Researcher: The target is an Fe-S metabolism associated domain-containing protein from Verrucomicrobiota: MPPALQELIDFFEHLPESERRDNLISMAETVDAHAPQPGQSYEVEEVRKDPECADTVGIFLQQDEGGRVRFAVTLGPRVQTLTRALAAILCRGLNGCTAAEILAISPDFIPRIVGAELVRLRSQTVYYVLQRMKQAAENAIVKA

The starting antibody Fv, numbered sequentially along each chain: VH: QVQLKESGPGLVAPSQSLSITCTVSGFSLTSYVINWVRQPPGKGLEWLGMISQRDYKAYNSALKSRLSISKDNSKSQVFLKMNSLHTDDTARYYCARRDDDNRTYWGQGTTLTVSS VL: DIQMTQSPASLSASVGETVTITCRASGNAYFAVAWYQQKQGKSPQLLVYYADDLADGVPSRFSGSGSGTQYSLKINSLQPEDFGSYYCQHIVLLISTFGGGTKLEIK

Predicted structure:
């Protein structure tokens, strides 16, 4: 488990439900800090609207010379809090992983962050950003 | 036809417990979330909690210590329990099903009066 | 959790007038706002969902709008049957929150 992602898991996992919700809301409000930067080249750029989300989601992947990935995201104005929170969490938690490391991460951590019932009720939504980021990582490997 | 109907004791004394039953028809409780909402006389709507298809519950944080929601899928019934009643708990109590987007289904509600 | 502040608490207007009811969320609601009408003695009925989509069978004189933290319900050309109470609702992370309500009285 990447260290930054493990820190996020440890922070959320045992919060009382009301505190977990407040922190997910706060995390969602930080997602715009992960917007793609003007002039920055991204090896993978995929912007589309899928049924799993209320609006468009763009996934942008760049690698440094050591193959360390950094994600940027764009989120349409109707993208809901849960997806925004997961996008921010994943941008922070996967920063500096290789594409191969990203593909190897089991999604089993997601219930530990958002809680099991959000996973059960929003199953199409809670895995969506991770699935998009894994696809971007796979595409980066193929292009390399 | 989707229908929800609440039934409860009507009048209870303070400090006692409340149990209200929501009986549903026209759909399975294994496929939909049920919400509980109350409305004090002359006042607004207050969400109390929900029970999911697979028995997960979420509650209004201000009331959580006194609330319990459960269901019996085979009887098509959802139960709201509230302990340590106050006169402020006097309200009309509704159960409701909200589909994702453009539909809601509400019971007629049942009145609870908490009076000594 | 996100709080919903609805205004005005009460409103009187004449038939044919246009009225606007507003809700302010304590944080961005991302268009996940619904509006309900409740006539006296009846259960609430959905008017608008997802900020600006009309529910089935709702007259086009009703409209929703807004973004960010501010959302509104507008009733054009007020009719006598529009008398009643109106509530906004937001759902975030399974928790539902209603606004305080607006009682609309027709003069």
């Amino acid at each position: 488990m990447p260290p930054a992602l493990q820190e996020l898991i440890d922070f959320f996992e045992h919060l009382p439900e009301s505190e977990r919700r407040d922190n997910l809301i706060s995390m969602a409000e930080t997602v715009d800090a992960h917007a793609p930067q003007p002039g920055q080249s991204y090896e993978v750029e995929e912007v589309r609207k899928d049924p799993e989300c209320a609006d468009t989601v763009g996934i942008f992947l760049q690698q440094d010379e050591g193959g360390r990935v950094r994600f940027a995201v764009t989120l349409g104005p109707r993208v809901q809090t849960l997806t925004r929170a997961l996008a921010a969490i994943l941008c922070r938690g996967l920063n500096g992983c290789t594409a191969a490391e990203i593909l190897a991460i089991s999604p089993d951590f997601i219930p530990r962050i958002v809680g099991a019932e959000l996973v059960r009720l929003r199953s199409q939504t809670v895995y969506y950003v991770l699935q998009r980021m894994k696809q971007a990582a796979e595409n980066a490997i193929v292009k390399a | 036809q989707v229908q929800l109907k609440e039934s409860g004791p009507g009048l209870v004394a303070p400090s006692q417990s409340l149990s209200i039953t929501c009986t549903v028809s026209g759909f399975s409780l294994t496929s939909y979330v049920i919400n509980w909402v109350r409305q004090p006389p002359g006042k607004g709507l207050e969400w109390l909690g929900m029970i999911s298809q697979r028995d997960y519950k979420a509650y209004n944080s201000a009331l959580k210590s006194r609330l319990s929601i459960s269901k019996d899928n085979s009887k098509s019934q959802v139960f709201l329990k509230m302990n340590s009643l106050h006169t402020d708990d006097t309200a009309r109590y509704y159960c409701a099903r909200r589909d994702d987007d453009n539909r809601t289904y509400w019971g007629q509600g049942t009145t609870l009066t908490v009076s000594s | 959790d996100i709080q919903m502040t609805q205004s005005p608490a009460s409103l009187s207007a004449s038939v044919g007038e246009t009225v606007t009811i507003t809700c302010r969320a304590s944080g961005n609601a991302y268009f996940a706002v619904a509006w309900y009408q409740q006539k006296q003695g009846k259960s609430p009925q959905l008017l608008v969902y997802y900020a600006d989509d009309l529910a089935d069978g709702v007259p086009s004189r009703f409209s929703g709008s807004g973004s960010g933290t501010q959302y509104s319900l507008k009733i054009n050309s007020l009719q006598p049957e529009d008398f009643g109470s109106y509530y906004c609702q937001h759902i975030v992370l399974l928790i539902s929150t209603f606004g305080g309500g607006t009682k609309l009285e027709i003069k």

Modeller: Every structure and outcome here is computed, with nothing measured.

Researcher: What happens with arginine in place of H:Ser52, leucine in place of L:Phe31 and phenylalanine in place of L:Leu93?

Modeller: That mutant is far less likely to bind, by the model. Originally H:Ser52 hydrogen-bonds to the target's Glu117, L:Phe31 rests against Pro77 and Arg78, and L:Leu93 nestles among Arg21, Leu24 and Leu82 (unprefixed residues are always the target's). The mutant has no reliable placement, and no single mutation can be blamed.

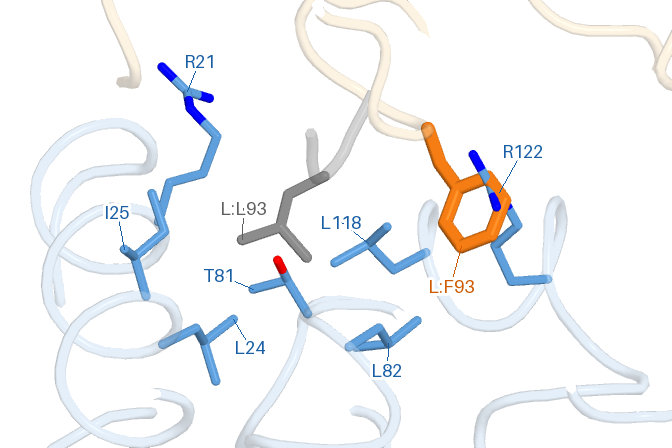
Phenylalanine in place of L:Leu93, overlaid on the earlier pose near Arg21, Leu24 and Leu82, with the old side chain gray, the new orange and target residues blue. Throughout, dashed lines are the polar contacts of just the one model drawn; a bond that most other predictions lack is treated as absent in the text.

Researcher: Glutamate in place of L:Ala32?

Modeller: Binding is predicted to weaken. Alanine only grazes Gln80, while glutamate lies against it and hydrogen-bonds to Thr81. However, L:Tyr30 and L:Asp1 lose backbone hydrogen bonds and H:Ser52 leaves Leu121, so accommodating glutamate may cost more than it returns.

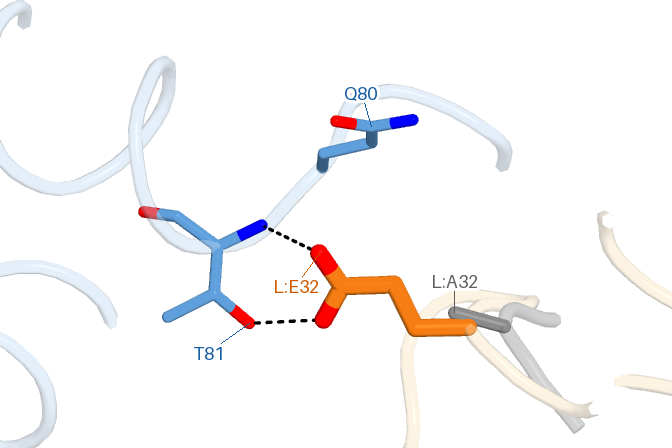
Glutamate in place of L:Ala32, beside Gln80 and Thr81.

Researcher: Serine in place of L:Tyr30, with tyrosine in place of L:Val92?

Modeller: The model makes binding much less likely. L:Tyr30 normally covers Thr81 and Arg84, and L:Val92 fits against Ile25 and Thr81. No dependable pose emerges; shrinking one side chain could leave a gap, and enlarging the other could cause crowding.

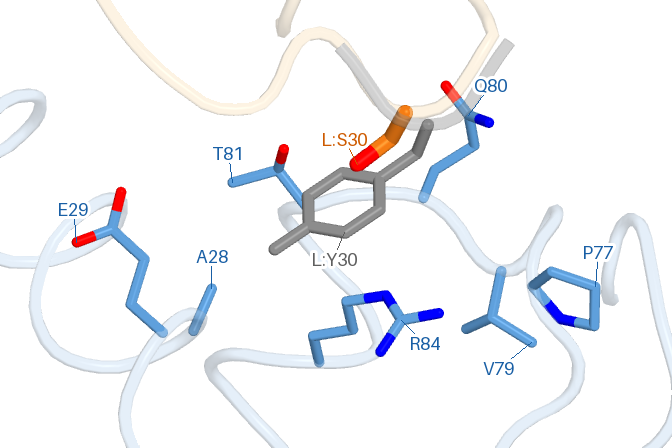
Serine in place of L:Tyr30, overlaid on the earlier pose near Gln80, Thr81 and Arg84.

Researcher: Lysine in place of L:Phe31, alone?

Modeller: It is predicted to bind far more weakly, with no convincing pose. The ring offers Pro77 and Arg78 a flat surface, which lysine probably cannot replace, and lysine's positive charge may repel Arg78.

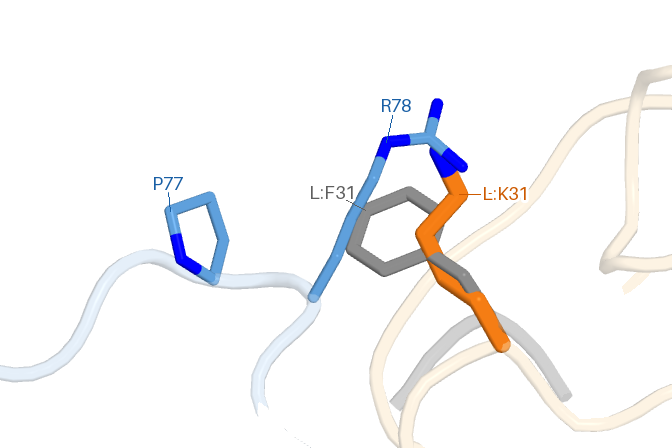
Lysine in place of L:Phe31, overlaid on the earlier pose beside Pro77 and Arg78.

Researcher: Proline in place of H:Thr30 and arginine in place of L:Gly27?

Modeller: This mutant is predicted to bind more tightly and becomes the incumbent. Glycine hardly reaches Glu29, whereas arginine, in the first light-chain loop, forms a salt bridge with it and lies along Ile25. H:Tyr56 also gains a hydrogen bond to Arg120. Neither residue at H:30 keeps steady contact, so arginine is the likelier contributor, though this pair cannot settle that.

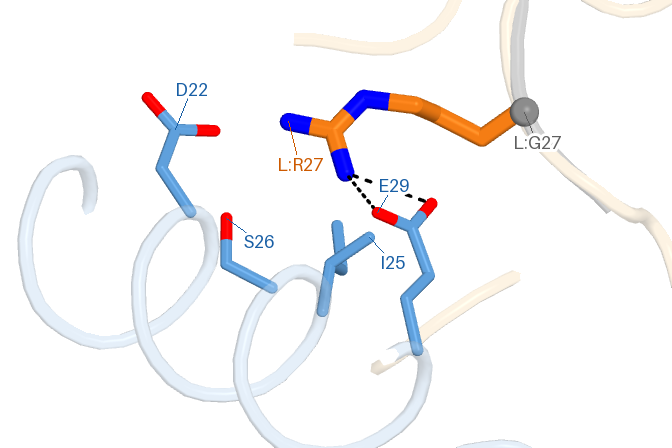
Arginine in place of L:Gly27, near Ile25 and Glu29.

Researcher: Lysine in place of H:Tyr56, leucine in place of L:Tyr30 and tryptophan in place of L:Leu93?

Modeller: By the model, it is much less likely to bind than the incumbent. Its placement is uncertain. It gives up the rings against Glu117 and Arg120 and against Thr81 and Arg84, while adding bulk where leucine fits beside Leu24 and Leu82. Any of these could be responsible.

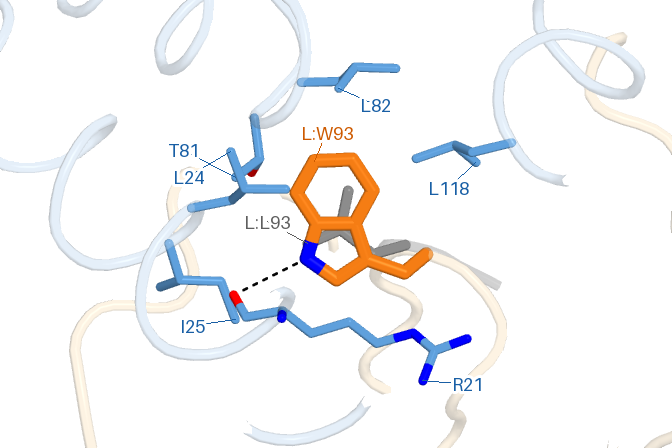
Tryptophan in place of L:Leu93, near Arg21, Leu24, Leu82 and Leu118.

Researcher: Tyrosine in place of L:Arg27?

Modeller: Weaker binding is predicted. Tyrosine still touches Ile25 and Glu29 but cannot make the salt bridge, suggesting that the charge matters beyond simply filling space.

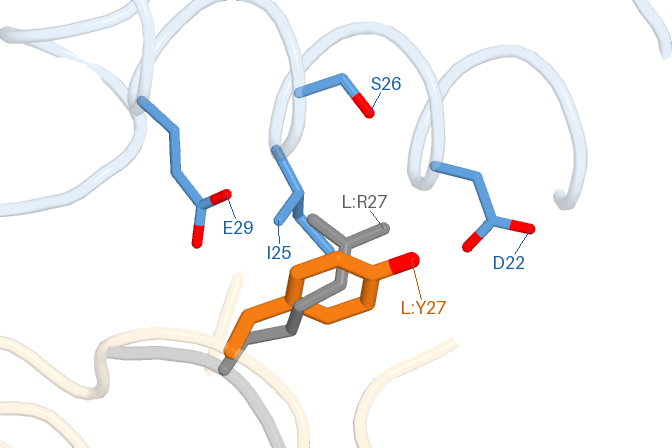
Tyrosine in place of L:Arg27, near Ile25 and Glu29.

Researcher: Tyrosine in place of H:Ser52, glycine in place of L:Arg27 and isoleucine in place of L:Ala29?

Modeller: The modelled chance of binding falls sharply. No trustworthy pose remains. Glycine removes the charge that pairs with Glu29, while larger side chains replace a serine against Leu121 and an alanine skimming Gln80. Their effects cannot be separated.

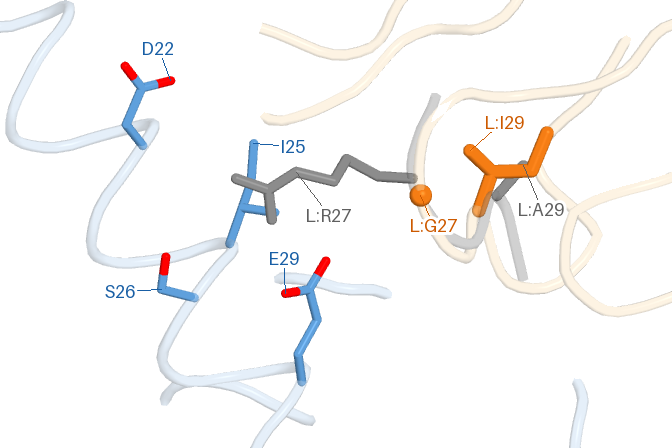
Glycine in place of L:Arg27 and isoleucine in place of L:Ala29, with the target's Asp22, Ile25, Ser26 and Glu29.

Researcher: Leucine in place of H:Arg54?

Modeller: This one is more likely to bind, by the model, and takes over as incumbent. The arginine, in the second heavy-chain loop, has no lasting contact and in the starting design sits near the like-charged Arg120. Leucine settles against Arg120, plausibly replacing repulsion with nonpolar contact, although H:Tyr56 loses its hydrogen bond there.

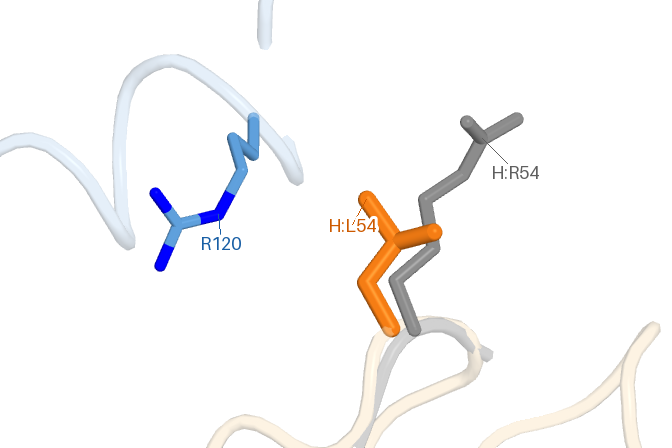
Leucine in place of H:Arg54, beside Arg120.

Researcher: Isoleucine in place of H:Leu54, glycine in place of L:Arg27 and isoleucine in place of L:Val92?

Modeller: Predicted binding is much weaker. H:Ile54 keeps Arg120 and adds Leu121, and L:Ile92 retains valine's partners. Glycine forfeits the Glu29 salt bridge, a hydrogen bond to Ser26 and contact with Ile25, while L:Leu93 slips off Leu24. Losing arginine is a reasonable suspect, but it is not isolated here.

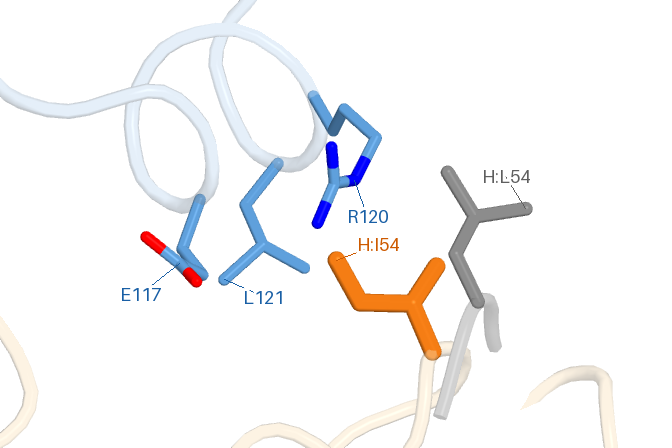
Isoleucine in place of H:Leu54, near Glu117, Arg120 and Leu121.

Researcher: Valine in place of H:Ser52?

Modeller: Predicted binding is essentially unchanged, so the incumbent stays. Valine touches Leu121 just as serine does. Nearby gains and losses may cancel: H:Pro30 forms a backbone hydrogen bond to Arg120, while H:Leu54 loses touch with that residue.

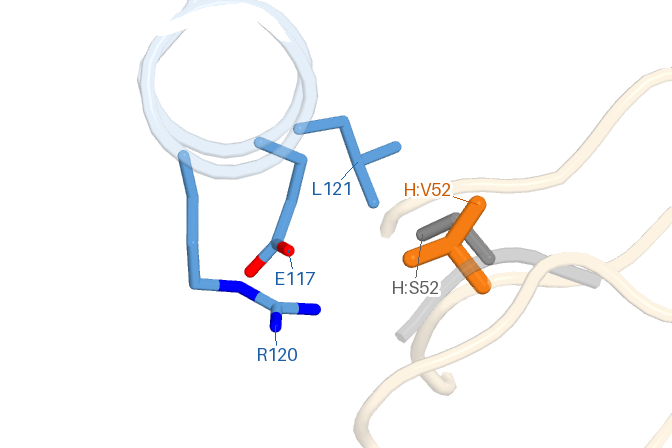
Valine in place of H:Ser52, near Glu117, Arg120 and Leu121, with the old binder overlaid on the new pose.

Researcher: Aspartate in place of L:Leu93?

Modeller: The model finds it far less likely to bind and cannot place it with confidence. Leucine, in the third light-chain loop, sits among Leu24, Leu82 and Arg21. Burying a carboxylate against those leucines is probably costly, even with an arginine nearby.

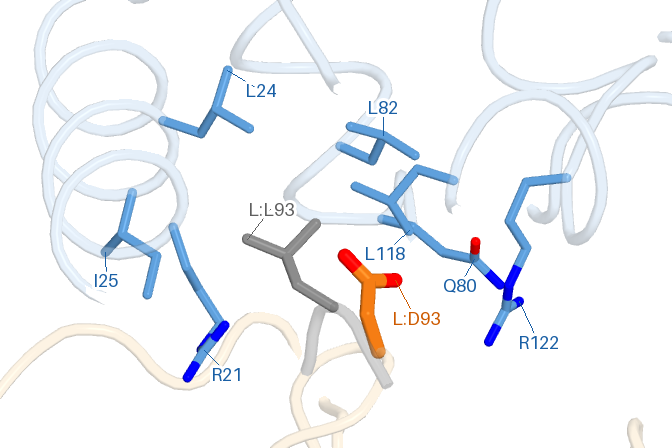
Aspartate in place of L:Leu93, near Arg21, Leu24 and Leu82.

Researcher: Phenylalanine in place of H:Leu54, phenylalanine in place of H:Arg98 and arginine in place of L:Ala32?

Modeller: Tighter binding is predicted, making this the incumbent. H:Phe54 spans Glu117 as well as Arg120. L:Arg32 leans on Gln80 and hydrogen-bonds to the backbone of Arg78. Neither residue at H:98 steadily contacts the target, but nearby H:Asp100 gains a salt bridge with Arg122. L:Tyr30 loses its backbone hydrogen bond to Gln80. The credit belongs to the combination.

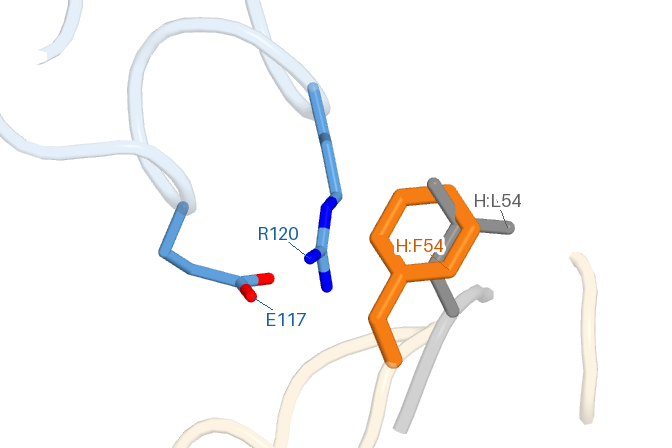
Phenylalanine in place of H:Leu54, beside Glu117 and Arg120.

Researcher: Phenylalanine in place of L:Tyr30 and arginine in place of L:Phe31?

Modeller: They are predicted to bind far more weakly together. L:Phe30 keeps Thr81 and Arg84 and adds Ala28 and Glu29, but L:Arg31 loses hold of Pro77 and Arg78, despite a new salt bridge from L:Asp53 to Arg78. That echoes the earlier lysine, although the missing tyrosine hydroxyl could also matter.

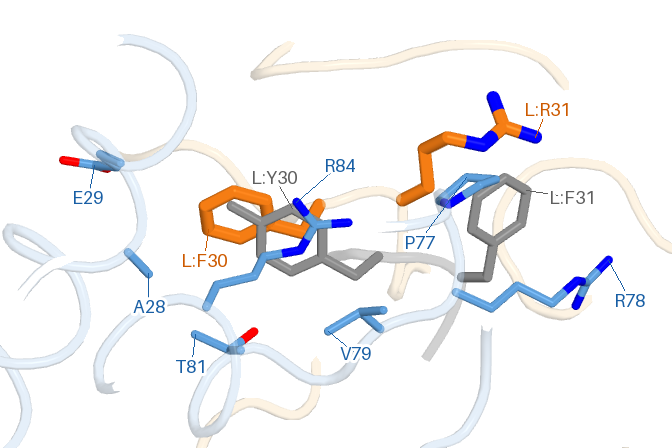
Phenylalanine in place of L:Tyr30 and arginine in place of L:Phe31, near Pro77, Arg78, Thr81 and Arg84.

Researcher: Glutamate in place of L:Ile95?

Modeller: It is less likely to bind, by the model. Glutamate keeps isoleucine's contact with Arg21 and adds a salt bridge, so the contacts do not explain the decline.

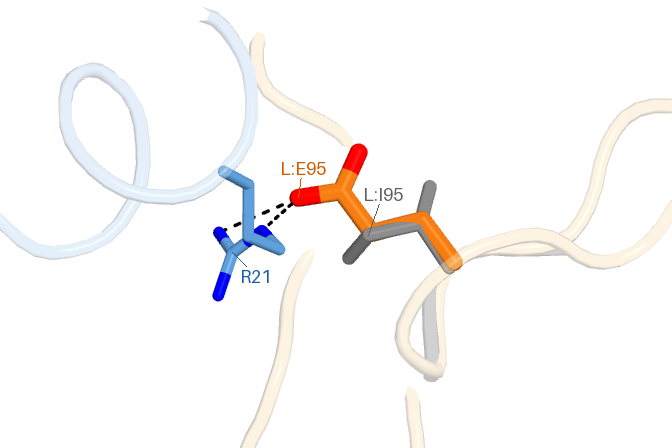
Glutamate in place of L:Ile95, beside Arg21.

Researcher: Glutamate in place of L:Tyr30?

Modeller: Much weaker binding is predicted, and the pose becomes unreliable. Glutamate might in principle pair with Arg84, but it probably cannot replace the ring's broad contact with that residue and Thr81.

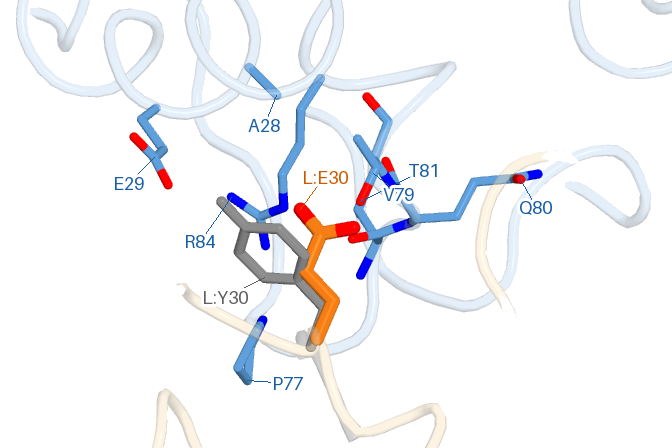
Glutamate in place of L:Tyr30, overlaid on the earlier pose near Glu29, Thr81 and Arg84.

Researcher: Which design is best overall?

Modeller: The incumbent carrying H:Pro30, H:Phe54, H:Phe98, L:Arg27 and L:Arg32, which is predicted to bind far more tightly than the start: VH: QVQLKESGPGLVAPSQSLSITCTVSGFSLPSYVINWVRQPPGKGLEWLGMISQFDYKAYNSALKSRLSISKDNSKSQVFLKMNSLHTDDTARYYCARFDDDNRTYWGQGTTLTVSS VL: DIQMTQSPASLSASVGETVTITCRASRNAYFRVAWYQQKQGKSPQLLVYYADDLADGVPSRFSGSGSGTQYSLKINSLQPEDFGSYYCQHIVLLISTFGGGTKLEIK

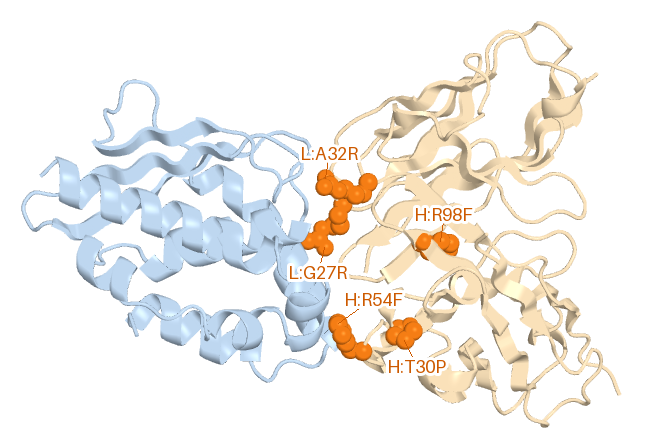
The whole final complex, with the target pale blue, the binder pale orange and side chains that differ from the start as orange spheres.

Researcher: What does this target want from a binder?

Modeller: The predictions favor a nonpolar third light-chain loop, with L:Val92, L:Leu93, L:Leu94 and L:Ile95 against the helical surface around Ile25, Leu82, Leu121 and Arg21. They favor aromatic rings at L:30 and L:31, covering Thr81 and Arg84 and the Pro77–Arg78 loop, and arginine at L:27, facing Glu29. H:54 suits a hydrophobic side chain against Arg120, while H:52 accepts serine or valine. The best model also has H:Tyr56 against Glu17 and Glu117, L:Asp52 paired with Arg78 and H:Asp100 paired with Arg122. L:Arg32, H:Pro30 and H:Phe98 are supported only in combination.

The predictions disfavor positive charge at L:31 and H:54, and acidic side chains at L:30, L:32, L:93 and L:95, even where these add hydrogen bonds or a salt bridge.